The starting design is an antibody Fv modelled against a TIGR03667 family PPOX class F420-dependent oxidoreductase from Catenulisporales, or possibly one domain of it. All structures here are predicted, and every effect on binding is read from their computed scores rather than measured.

Target sequence: MSDSSHVLPDPTTDFGAATRRRLREEEIIWLVTVNSAGVPQPNPVWFLWEPDENDEWGDGSFLIFHKDNAARLRSMRERPTVALHFDGGVHDLEVMVFTGDVEFLAADHPGAGDVPDFEAKYRARAEKYFKTTVGEAMAPYSVATRIRPAKARGF

Starting Fv: VH: EVQLVESGGGLVRPGRSLRLSCTVSGFIISIFVMSWVRQAPGKGLEWISFIAKSFYLGTKEYAASVKGRFTISRDDSKNIAYLQMNSLKTEDTAVYYCTRGVPDPNHDSINTAMEVWGQGTTVTVSS VL: DIQMTQSPSSLSASVGDRVTITCRTSQDINNFLAWYQQKPGKAPKLLIFDASHLKTGVPSRFSGSGSGTVFTLTISSLQPEDFAAYYCQQYYDSRLTFGQGTRLEIK

The predicted pose of the binder on its target:
């Protein structure tokens, strides 16, 4: 039974199934933050979708790593509401936008190369484009964040 | 294997032009910052120019000492970076190194540290 | 342009010594700082970037620290192969700059 408190669209619909597939399979999502001048700042980032344990609807959160000198850190600390979206798909006509607040994780959180599912997801991309491991490519990305979507929309 | 090989150095007279090439292999040039750094005989390192990765639209920057005389560029299809050096002066005499930046998968910075260096090519400007 | 001042300009030390090289900047550069090693007749080699991140393959006796305007490179137990010039470099500004260099000689 659908519950209006769920964030992701109904998994029995084409859009809901596509949303879950893209969260699992897509390697790049656009993170949009707002700087101190009120200007939106979109960046394409690596991410891991982490479904909540025992959530049959498949709601969850994004795990995203940042450099400790990234300008967007201050933006996210001061204005933690962000948007996330995929590229638009011509074949699928899929537009997927999420809004949620950033949570900064503990300073001793494992790095990207030490999170097994993150390492597995990006191993091939790190080798193909950077000729290195996930751990080496993401070594300076020491700031771990979680973004739990509060809203999702698209078609 | 990742490699950078500079070429095009030589002896030229003041006021002339020279084009340096940096041939790269083992990576896609457009997803890294590429830079030129020079070192005059017996002197320290001097940054000359960078060309940003395509995410930053290949934005170019130059040291004040060469701005207006030198032009950095790249040819993504050939995996080559270039440094066009016009109006050469004796103080441009140096070994010129091509460099590739550290990986930046999430596009956090337009600039990066210089991770991979070529062996350098020597430019001598004298009468 | 951001001025980068290294100290000392040169030093001699014995194998096993702890060596510290300092880089001071004319303005706050956060941690956008790298350290390079250059041996005679060779291209520079990246040791540390973002002030404290050791590049893979660099021996763990090298470490970097600092933020803002003062940065240090430390060699915890000097080895004979560490004879070289060392340069700091900022990449905070649109125009990058190097320090003047530090020559390290082994006694």
């Amino acid at each position: 039974m659908s519950d209006s408190s769920h964030v992701l669209p109904d998994p029995t619909t084409d859009f809901g199934a596509a949303t879950r597939r893209r969260l699992r399979e897509e390697e790049i999502i656009w993170l949009v933050t707002v700087n101190s001048a009120g200007v939106p700042q979109p960046n394409p980032v690596w991410f891991l979708w982490e479904p909540d344990e025992n959530d049959e609807w498949g709601d969850g959160s994004f795990l995203i790593f940042h450099k400790d000198n990234a300008a967007r850190l201050r933006s996210m600390r001061e204005r933690p509401t962000v948007a996330l979206h995929f590229d638009g798909g011509v074949h699928d006509l899929e537009v997927m936008v999420f809004t949620g607040d950033v949570e900064f994780l503990a300073a001793d959180h494992p790095g990207a190369g030490d999170v097994p599912d993150f390492e597995a997801k990006y191993r091939a991309r790190a080798e193909k484009y950077f000729k290195t491991t996930v751990g080496e490519a993401m070594a300076p990305y020491s700031v771990a964040t979680r973004i739990r979507p509060a809203k999702a929309r698209g078609f | 294997e990742v490699q950078l090989v500079e070429s095009g150095g030589g002896l030229v007279r003041p006021g002339r032009s020279l084009r340096l090439s940096c041939t790269v292999s083992g990576f896609i040039i457009s997803i890294f910052v590429m830079s030129w750094v020079r070192q005059a005989p017996g002197k320290g390192l001097e940054w000359i120019s960078f060309i940003a990765k395509s995410f930053y639209l290949g934005t170019k920057e130059y040291a004040a000492s060469v701005k207006g005389r030198f032009t950095i560029s790249r040819d993504d299809s050939k995996n080559i970076a270039y440094l066009q050096m016009n109006s050469l002066k004796t103080e441009d005499t140096a070994v010129y190194y091509c460099t590739r930046g550290v990986p930046d998968p999430n596009h956090d910075s337009i600039n990066t540290a210089m991770e991979v260096w070529g062996q350098g090519t020597t430019v001598t400007v004298s009468s | 342009d951001i001025q980068m001042t290294q100290s000392p300009s040169s030093l001699s030390a014995s194998v096993g010594d702890r060596v510290t090289i300092t880089c001071r900047t004319s303005q706050d550069i956060n941690n956008f700082l790298a350290w390079y090693q250059q041996k005679p007749g060779k291209a520079p080699k990246l040791l540390i970037f973002d002030a404290s991140h050791l590049k893979t393959g660099v021996p763990s006796r090298f470490s970097g620290s600092g933020s803002g305007t003062v940065f240090t490179l430390t060699i915890s137990s000097l080895q004979p192969e560490d004879f070289a010039a060392y340069y700091c470099q900022q990449y905070y500004d649109s125009r990058l700059t190097f320090g003047q260099g530090t020559r390290l000689e082994i006694k």

Numbering is sequential along each chain. H: and L: mark the heavy and light chains, and unprefixed residues belong to the target.

CDR-H3 sits at the centre of the interface. H:Pro105 nestles among Trp46, Phe130, Ala137, Met138 and Tyr141, H:Asn106 hydrogen-bonds to the target backbone, and H:Asp104 and H:Asp108 form salt bridges with Lys67 and Arg72, respectively. CDR-H1 lies against the helical residues Tyr129 and Phe130, while H:Phe55 reaches Trp30 and Pro44. The light chain meets Asp68, Asn69, Glu136 and Pro140.

## Candidate 1

H:F32Y/L:F32G is predicted to diminish binding sharply. H:Phe32 of CDR-H1 rests on Phe130, and L:Phe32 of CDR-L1 on Asn69. One swap adds a hydroxyl to an aromatic contact, and the other removes a side chain entirely. The variant cannot be placed reliably on the target, so the cause stays unresolved.

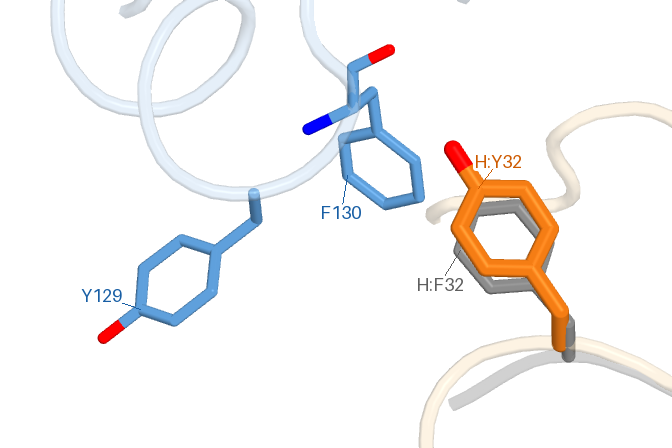
H:F32Y beside Tyr129 and Phe130, with the old side chain gray, the new one orange and target residues blue. These views use one predicted model apiece and draw its polar contacts as dashes; the description keeps to bonds found in a majority of the models.

## Candidate 2

With H:F55V/L:N31S, computed binding goes far down. Valine in CDR-H2 is apparently too short to reach Trp30 and Pro44. L:Ser31 keeps a hydrogen bond to Asn69 but gives up the packing there and the bond to Asp68. The H:Asp104 salt bridge and the H:Asp108 bond to the Lys67 backbone also disappear, suggesting that trimming the edges disturbs the centre.

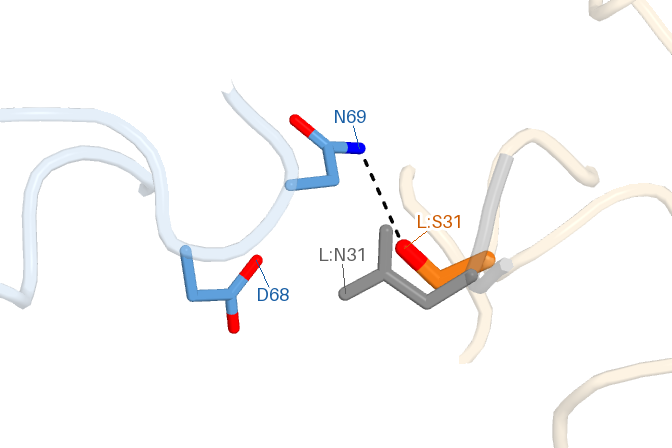
L:N31S with Asp68 and Asn69.

## Candidate 3

H:I31S/L:D50I ranks lower than the starting design. The small, polar H:Ser31 loses isoleucine's hold on Tyr129 and Phe130. In CDR-L2, L:Ile50 packs against Pro140, which the aspartate only grazed, while H:Asp108 trades its Lys67 backbone bond and Tyr141 packing for a hydrogen bond to Tyr141. The lost aromatic cover may outweigh the new contact.

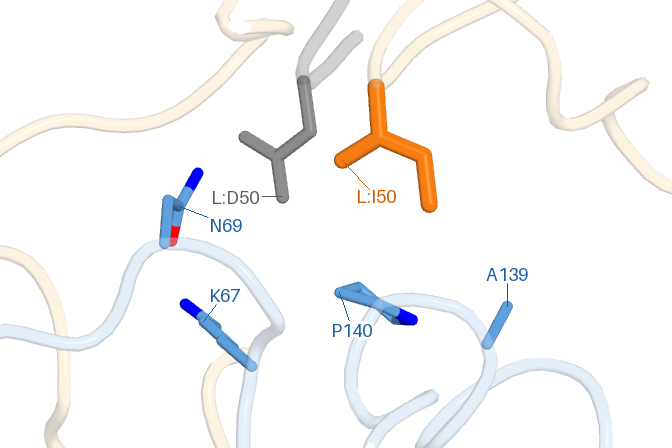
L:D50I near Lys67, Asn69, Ala139 and Pro140.

## Candidate 4

H:S109D is predicted to boost binding and becomes the current lead. This CDR-H3 serine only brushes Lys67, whereas aspartate forms a salt bridge with it. H:Asp108 now hydrogen-bonds to Tyr141 instead of the Lys67 backbone, H:Phe55 leaves Trp30, and H:Asn106 loses a bond to the Phe65 backbone. The lone swap earns the credit, probably because the added charge pairing more than repays those losses.

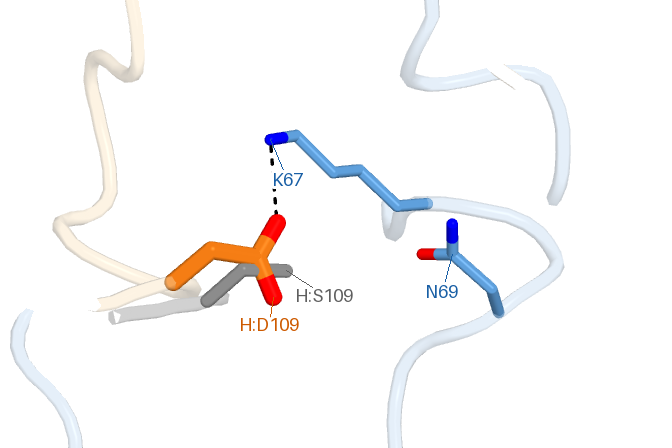
H:S109D with Lys67 and Asn69.

## Candidate 5

H:D109Y/L:N30P is far inferior to the current lead by the score. H:Tyr109 packs on Lys67 and Asn69 and hydrogen-bonds to Asn69 and Ala70, and H:Phe55 regains Trp30, but the new salt bridge is gone. L:Pro30 drops a faint contact with Asn69. Charge seems to matter more than added contact at H:109, although proline could also strain CDR-L1.

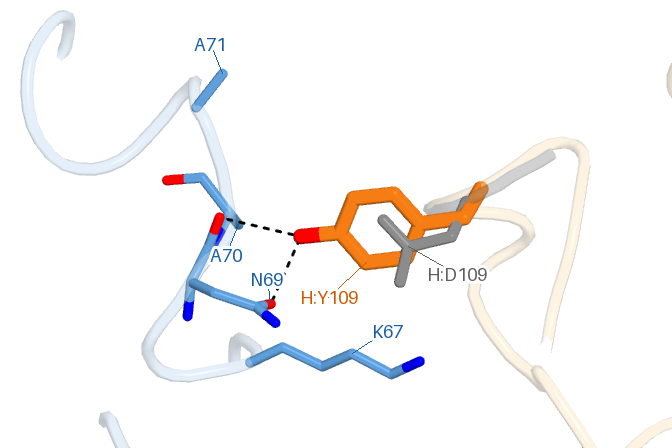
H:D109Y among Lys67, Asn69, Ala70 and Ala71.

## Candidate 6

Computed binding goes down steeply with H:D104Y/H:H107I, both in CDR-H3. H:Asp104 pairs with Lys67 and hydrogen-bonds to Tyr141, while H:His107 leans on Pro44. The variant has no trustworthy pose. Replacing a small carboxylate with a bulky neutral ring is a plausible cause, but the branched isoleucine may contribute.

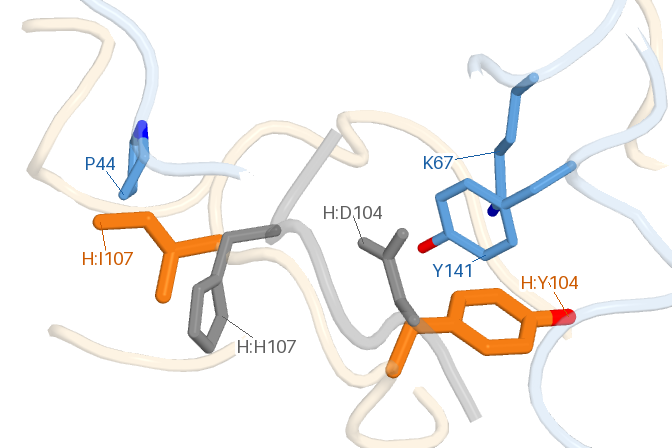
H:D104Y/H:H107I with Pro44, Lys67 and Tyr141.

## Candidate 7

H:G26P/H:I31M ranks higher and takes over as the current lead. Both swaps are in CDR-H1. H:Pro26 packs against Lys131, which glycine hardly reached, and H:Met31 preserves the contacts with Tyr129 and Phe130. H:Pro103 also picks up Ala137. Proline may steady the loop while flexible methionine adapts to the rings, though their contributions cannot be separated.

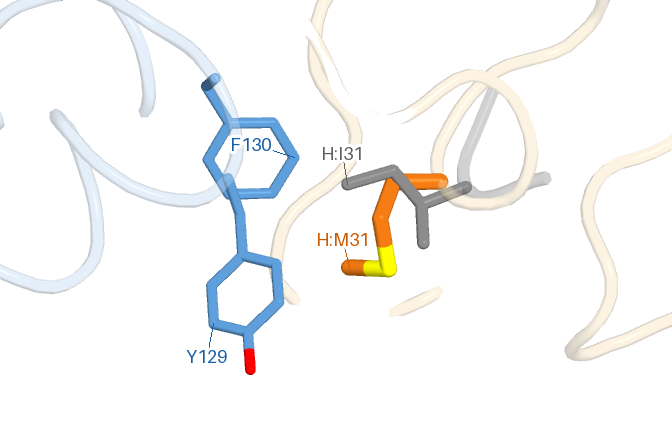
H:I31M against Tyr129 and Phe130.

## Candidate 8

H:R100Y/H:P105T is predicted to diminish binding greatly. H:Arg100, at the base of CDR-H3, only skims Phe130, but H:Pro105 occupies the hydrophobic pocket lined by Trp46, Phe130, Ala137, Met138 and Tyr141. No dependable pose emerges. Threonine's hydroxyl may suit that pocket poorly, or either swap may reshape the loop.

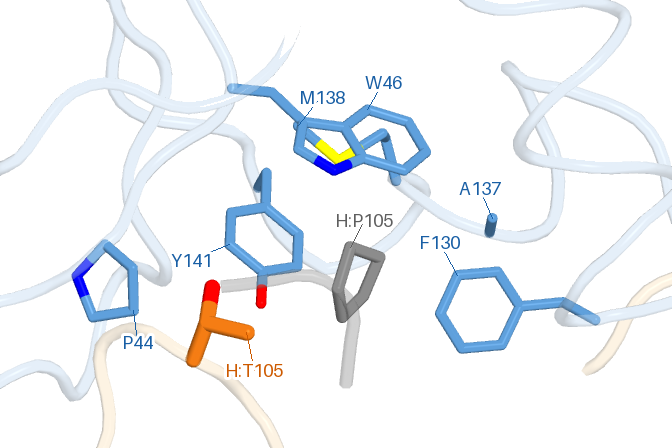
H:P105T laid onto the earlier design's pose, with Pro44, Trp46, Phe130, Ala137, Met138 and Tyr141.

## Candidate 9

H:I28E/H:D108F ranks far below the current lead. It puts a charge where H:Ile28 lies on Tyr129, and a nonpolar ring where H:Asp108 engages Arg72, Lys67 and Tyr141. The placement of the Fv becomes uncertain. Both swaps reverse the local chemistry, so either could be responsible.

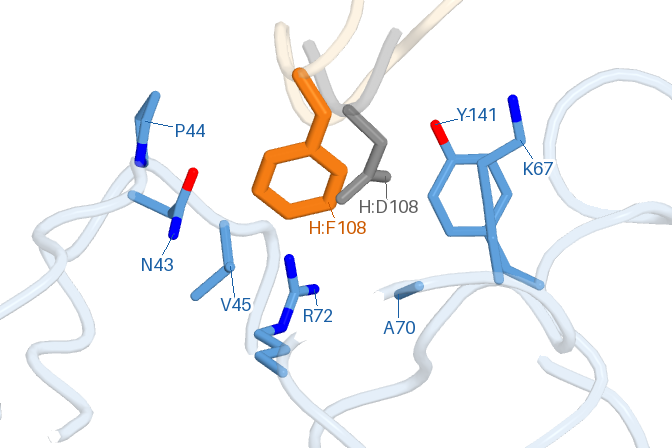
H:D108F among Asn43, Pro44, Val45, Lys67, Ala70, Arg72 and Tyr141.

## Candidate 10

L:F32Q/L:L96P is superior by the score and becomes the current lead. L:Gln32 only grazes Asn69, where phenylalanine packed, and position L:96 in CDR-L3 has no lasting target contact before or after. L:Asn31 lets go of Asp68 and Asn69, while L:Asn30 gains hydrogen bonds to Asn69 involving each residue's backbone. CDR-L1 may settle more favorably, but the contacts do not clearly explain the gain.

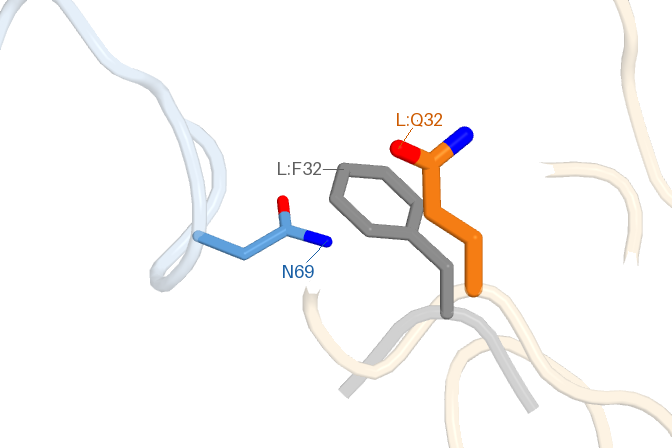
L:F32Q beside Asn69.

## Candidate 11

Computed binding goes down with H:I28L/H:D104E, despite both swaps being conservative. H:Leu28 loses Tyr129. H:Glu104 keeps the Lys67 salt bridge but not the hydrogen bond to Tyr141. L:Asp50 gains a salt bridge to Lys67, and H:Pro103 slips off Ala137. Side-chain shape and length appear to count here, beyond hydrophobicity or charge.

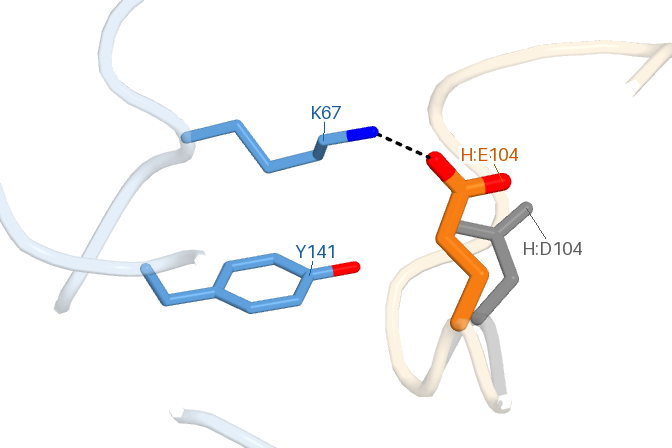
H:D104E with Lys67 and Tyr141.

## Candidate 12

L:F49G/L:T56Y leaves computed binding about level, and the current lead stays. Glycine removes the framework contact between L:Phe49 and Pro140, while L:Tyr56 in CDR-L2 packs on Glu136 as threonine does. This edge may be tolerant, or the two effects may cancel.

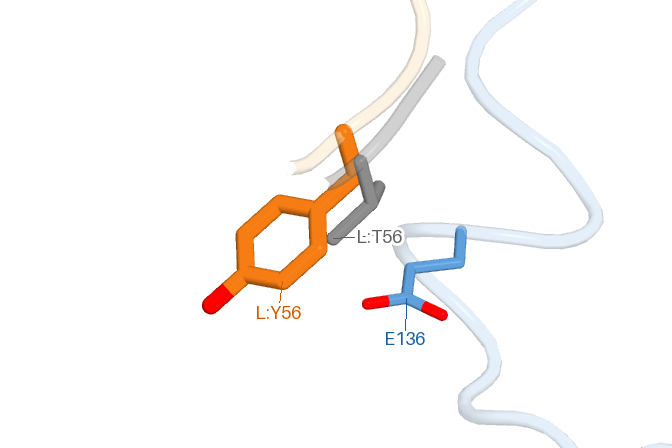
L:T56Y beside Glu136.

## Candidate 13

H:F27E/H:P105L is inferior by the score. H:Leu105 touches the same pocket residues as proline and adds a backbone hydrogen bond to Tyr141, and H:Asn106 and H:His107 gain bonds too. However, H:Asp104 loses its salt bridge and H:Pro103 leaves Ala137. In CDR-H1, H:Glu27 drops a faint Tyr129 contact and H:Pro26 comes off Lys131. The pocket seems to accept leucine, but either swap may shift the loops around it.

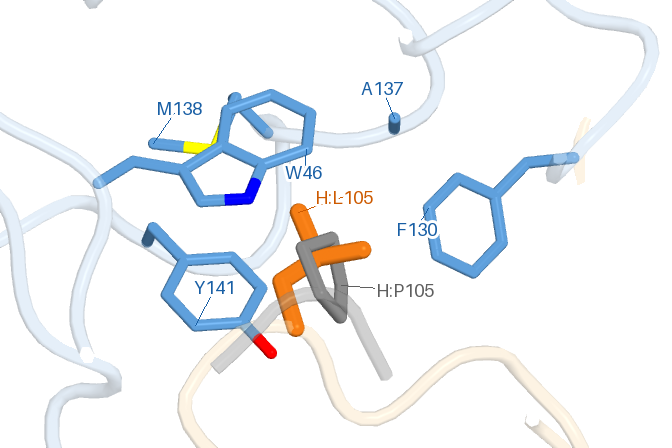
H:P105L among Trp46, Phe130, Ala137, Met138 and Tyr141.

## Candidate 14

H:D104E/H:D108E ranks far lower than the current lead. The glutamates keep the respective salt bridges to Lys67 and Arg72, yet both hydrogen bonds to Tyr141 vanish, and H:Glu108 merely packs on that ring. As in candidate 11, L:Asp50 pairs with Lys67 and H:Pro103 loses Ala137. The shorter aspartates probably have the right reach to serve both a basic residue and the tyrosine.

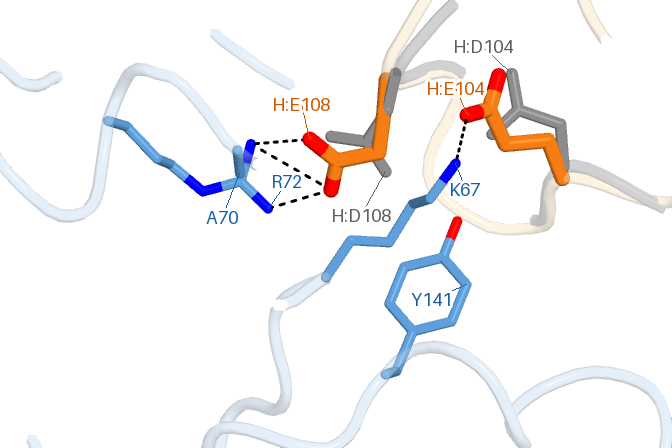
H:D104E/H:D108E with Lys67, Ala70, Arg72 and Tyr141.

## The best design and what the target favors

Candidate 10 is the best overall. It carries H:G26P/H:I31M/H:S109D/L:F32Q/L:L96P, ranks far above the start and has a confidently predicted interface.

Final Fv: VH: EVQLVESGGGLVRPGRSLRLSCTVSPFIISMFVMSWVRQAPGKGLEWISFIAKSFYLGTKEYAASVKGRFTISRDDSKNIAYLQMNSLKTEDTAVYYCTRGVPDPNHDDINTAMEVWGQGTTVTVSS VL: DIQMTQSPSSLSASVGDRVTITCRTSQDINNQLAWYQQKPGKAPKLLIFDASHLKTGVPSRFSGSGSGTVFTLTISSLQPEDFAAYYCQQYYDSRPTFGQGTRLEIK

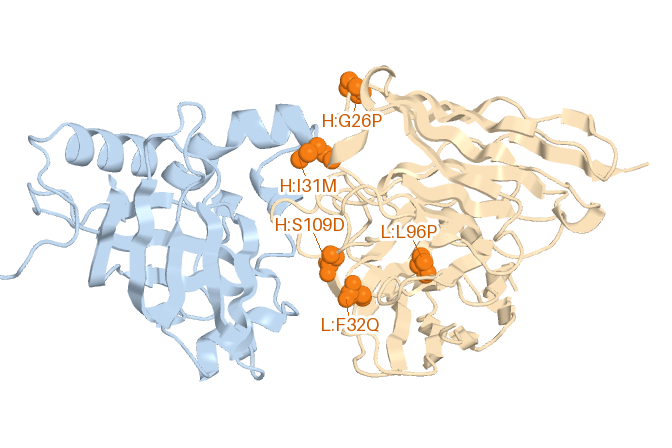
The whole final complex, with the target pale blue, the binder pale orange and side chains that differ from the start as orange spheres.

The predictions favor an acidic CDR-H3 facing Lys67 and Arg72, with aspartate at H:104, H:108 and H:109. Support is clearest at H:109, the only position changed alone. At H:104 and H:108, aspartate also hydrogen-bonds to Tyr141. Between them, proline is preferred at H:105 for the hydrophobic pocket, with H:Asn106 bonding to the Trp46 backbone and H:His107 resting on Pro44.

Around that centre, the models favor nonpolar CDR-H1 side chains: H:Ile28, H:Met31 and H:Phe32 over the Tyr129 and Phe130 patch, and H:Pro26 against Lys131. H:Phe55 supplies a large ring at Pro44. The light chain looks more adaptable, with polar contact from L:Asn30 to Asn69 and apparent latitude near Glu136 and Pro140.

Most evidence comes from paired swaps, so the cautions are inferences. The predictions argue against replacing the CDR-H3 aspartates with aromatics, lengthening H:Asp104 and H:Asp108 to glutamate, shrinking H:Phe55, or putting polar side chains at H:28, H:31 or H:105.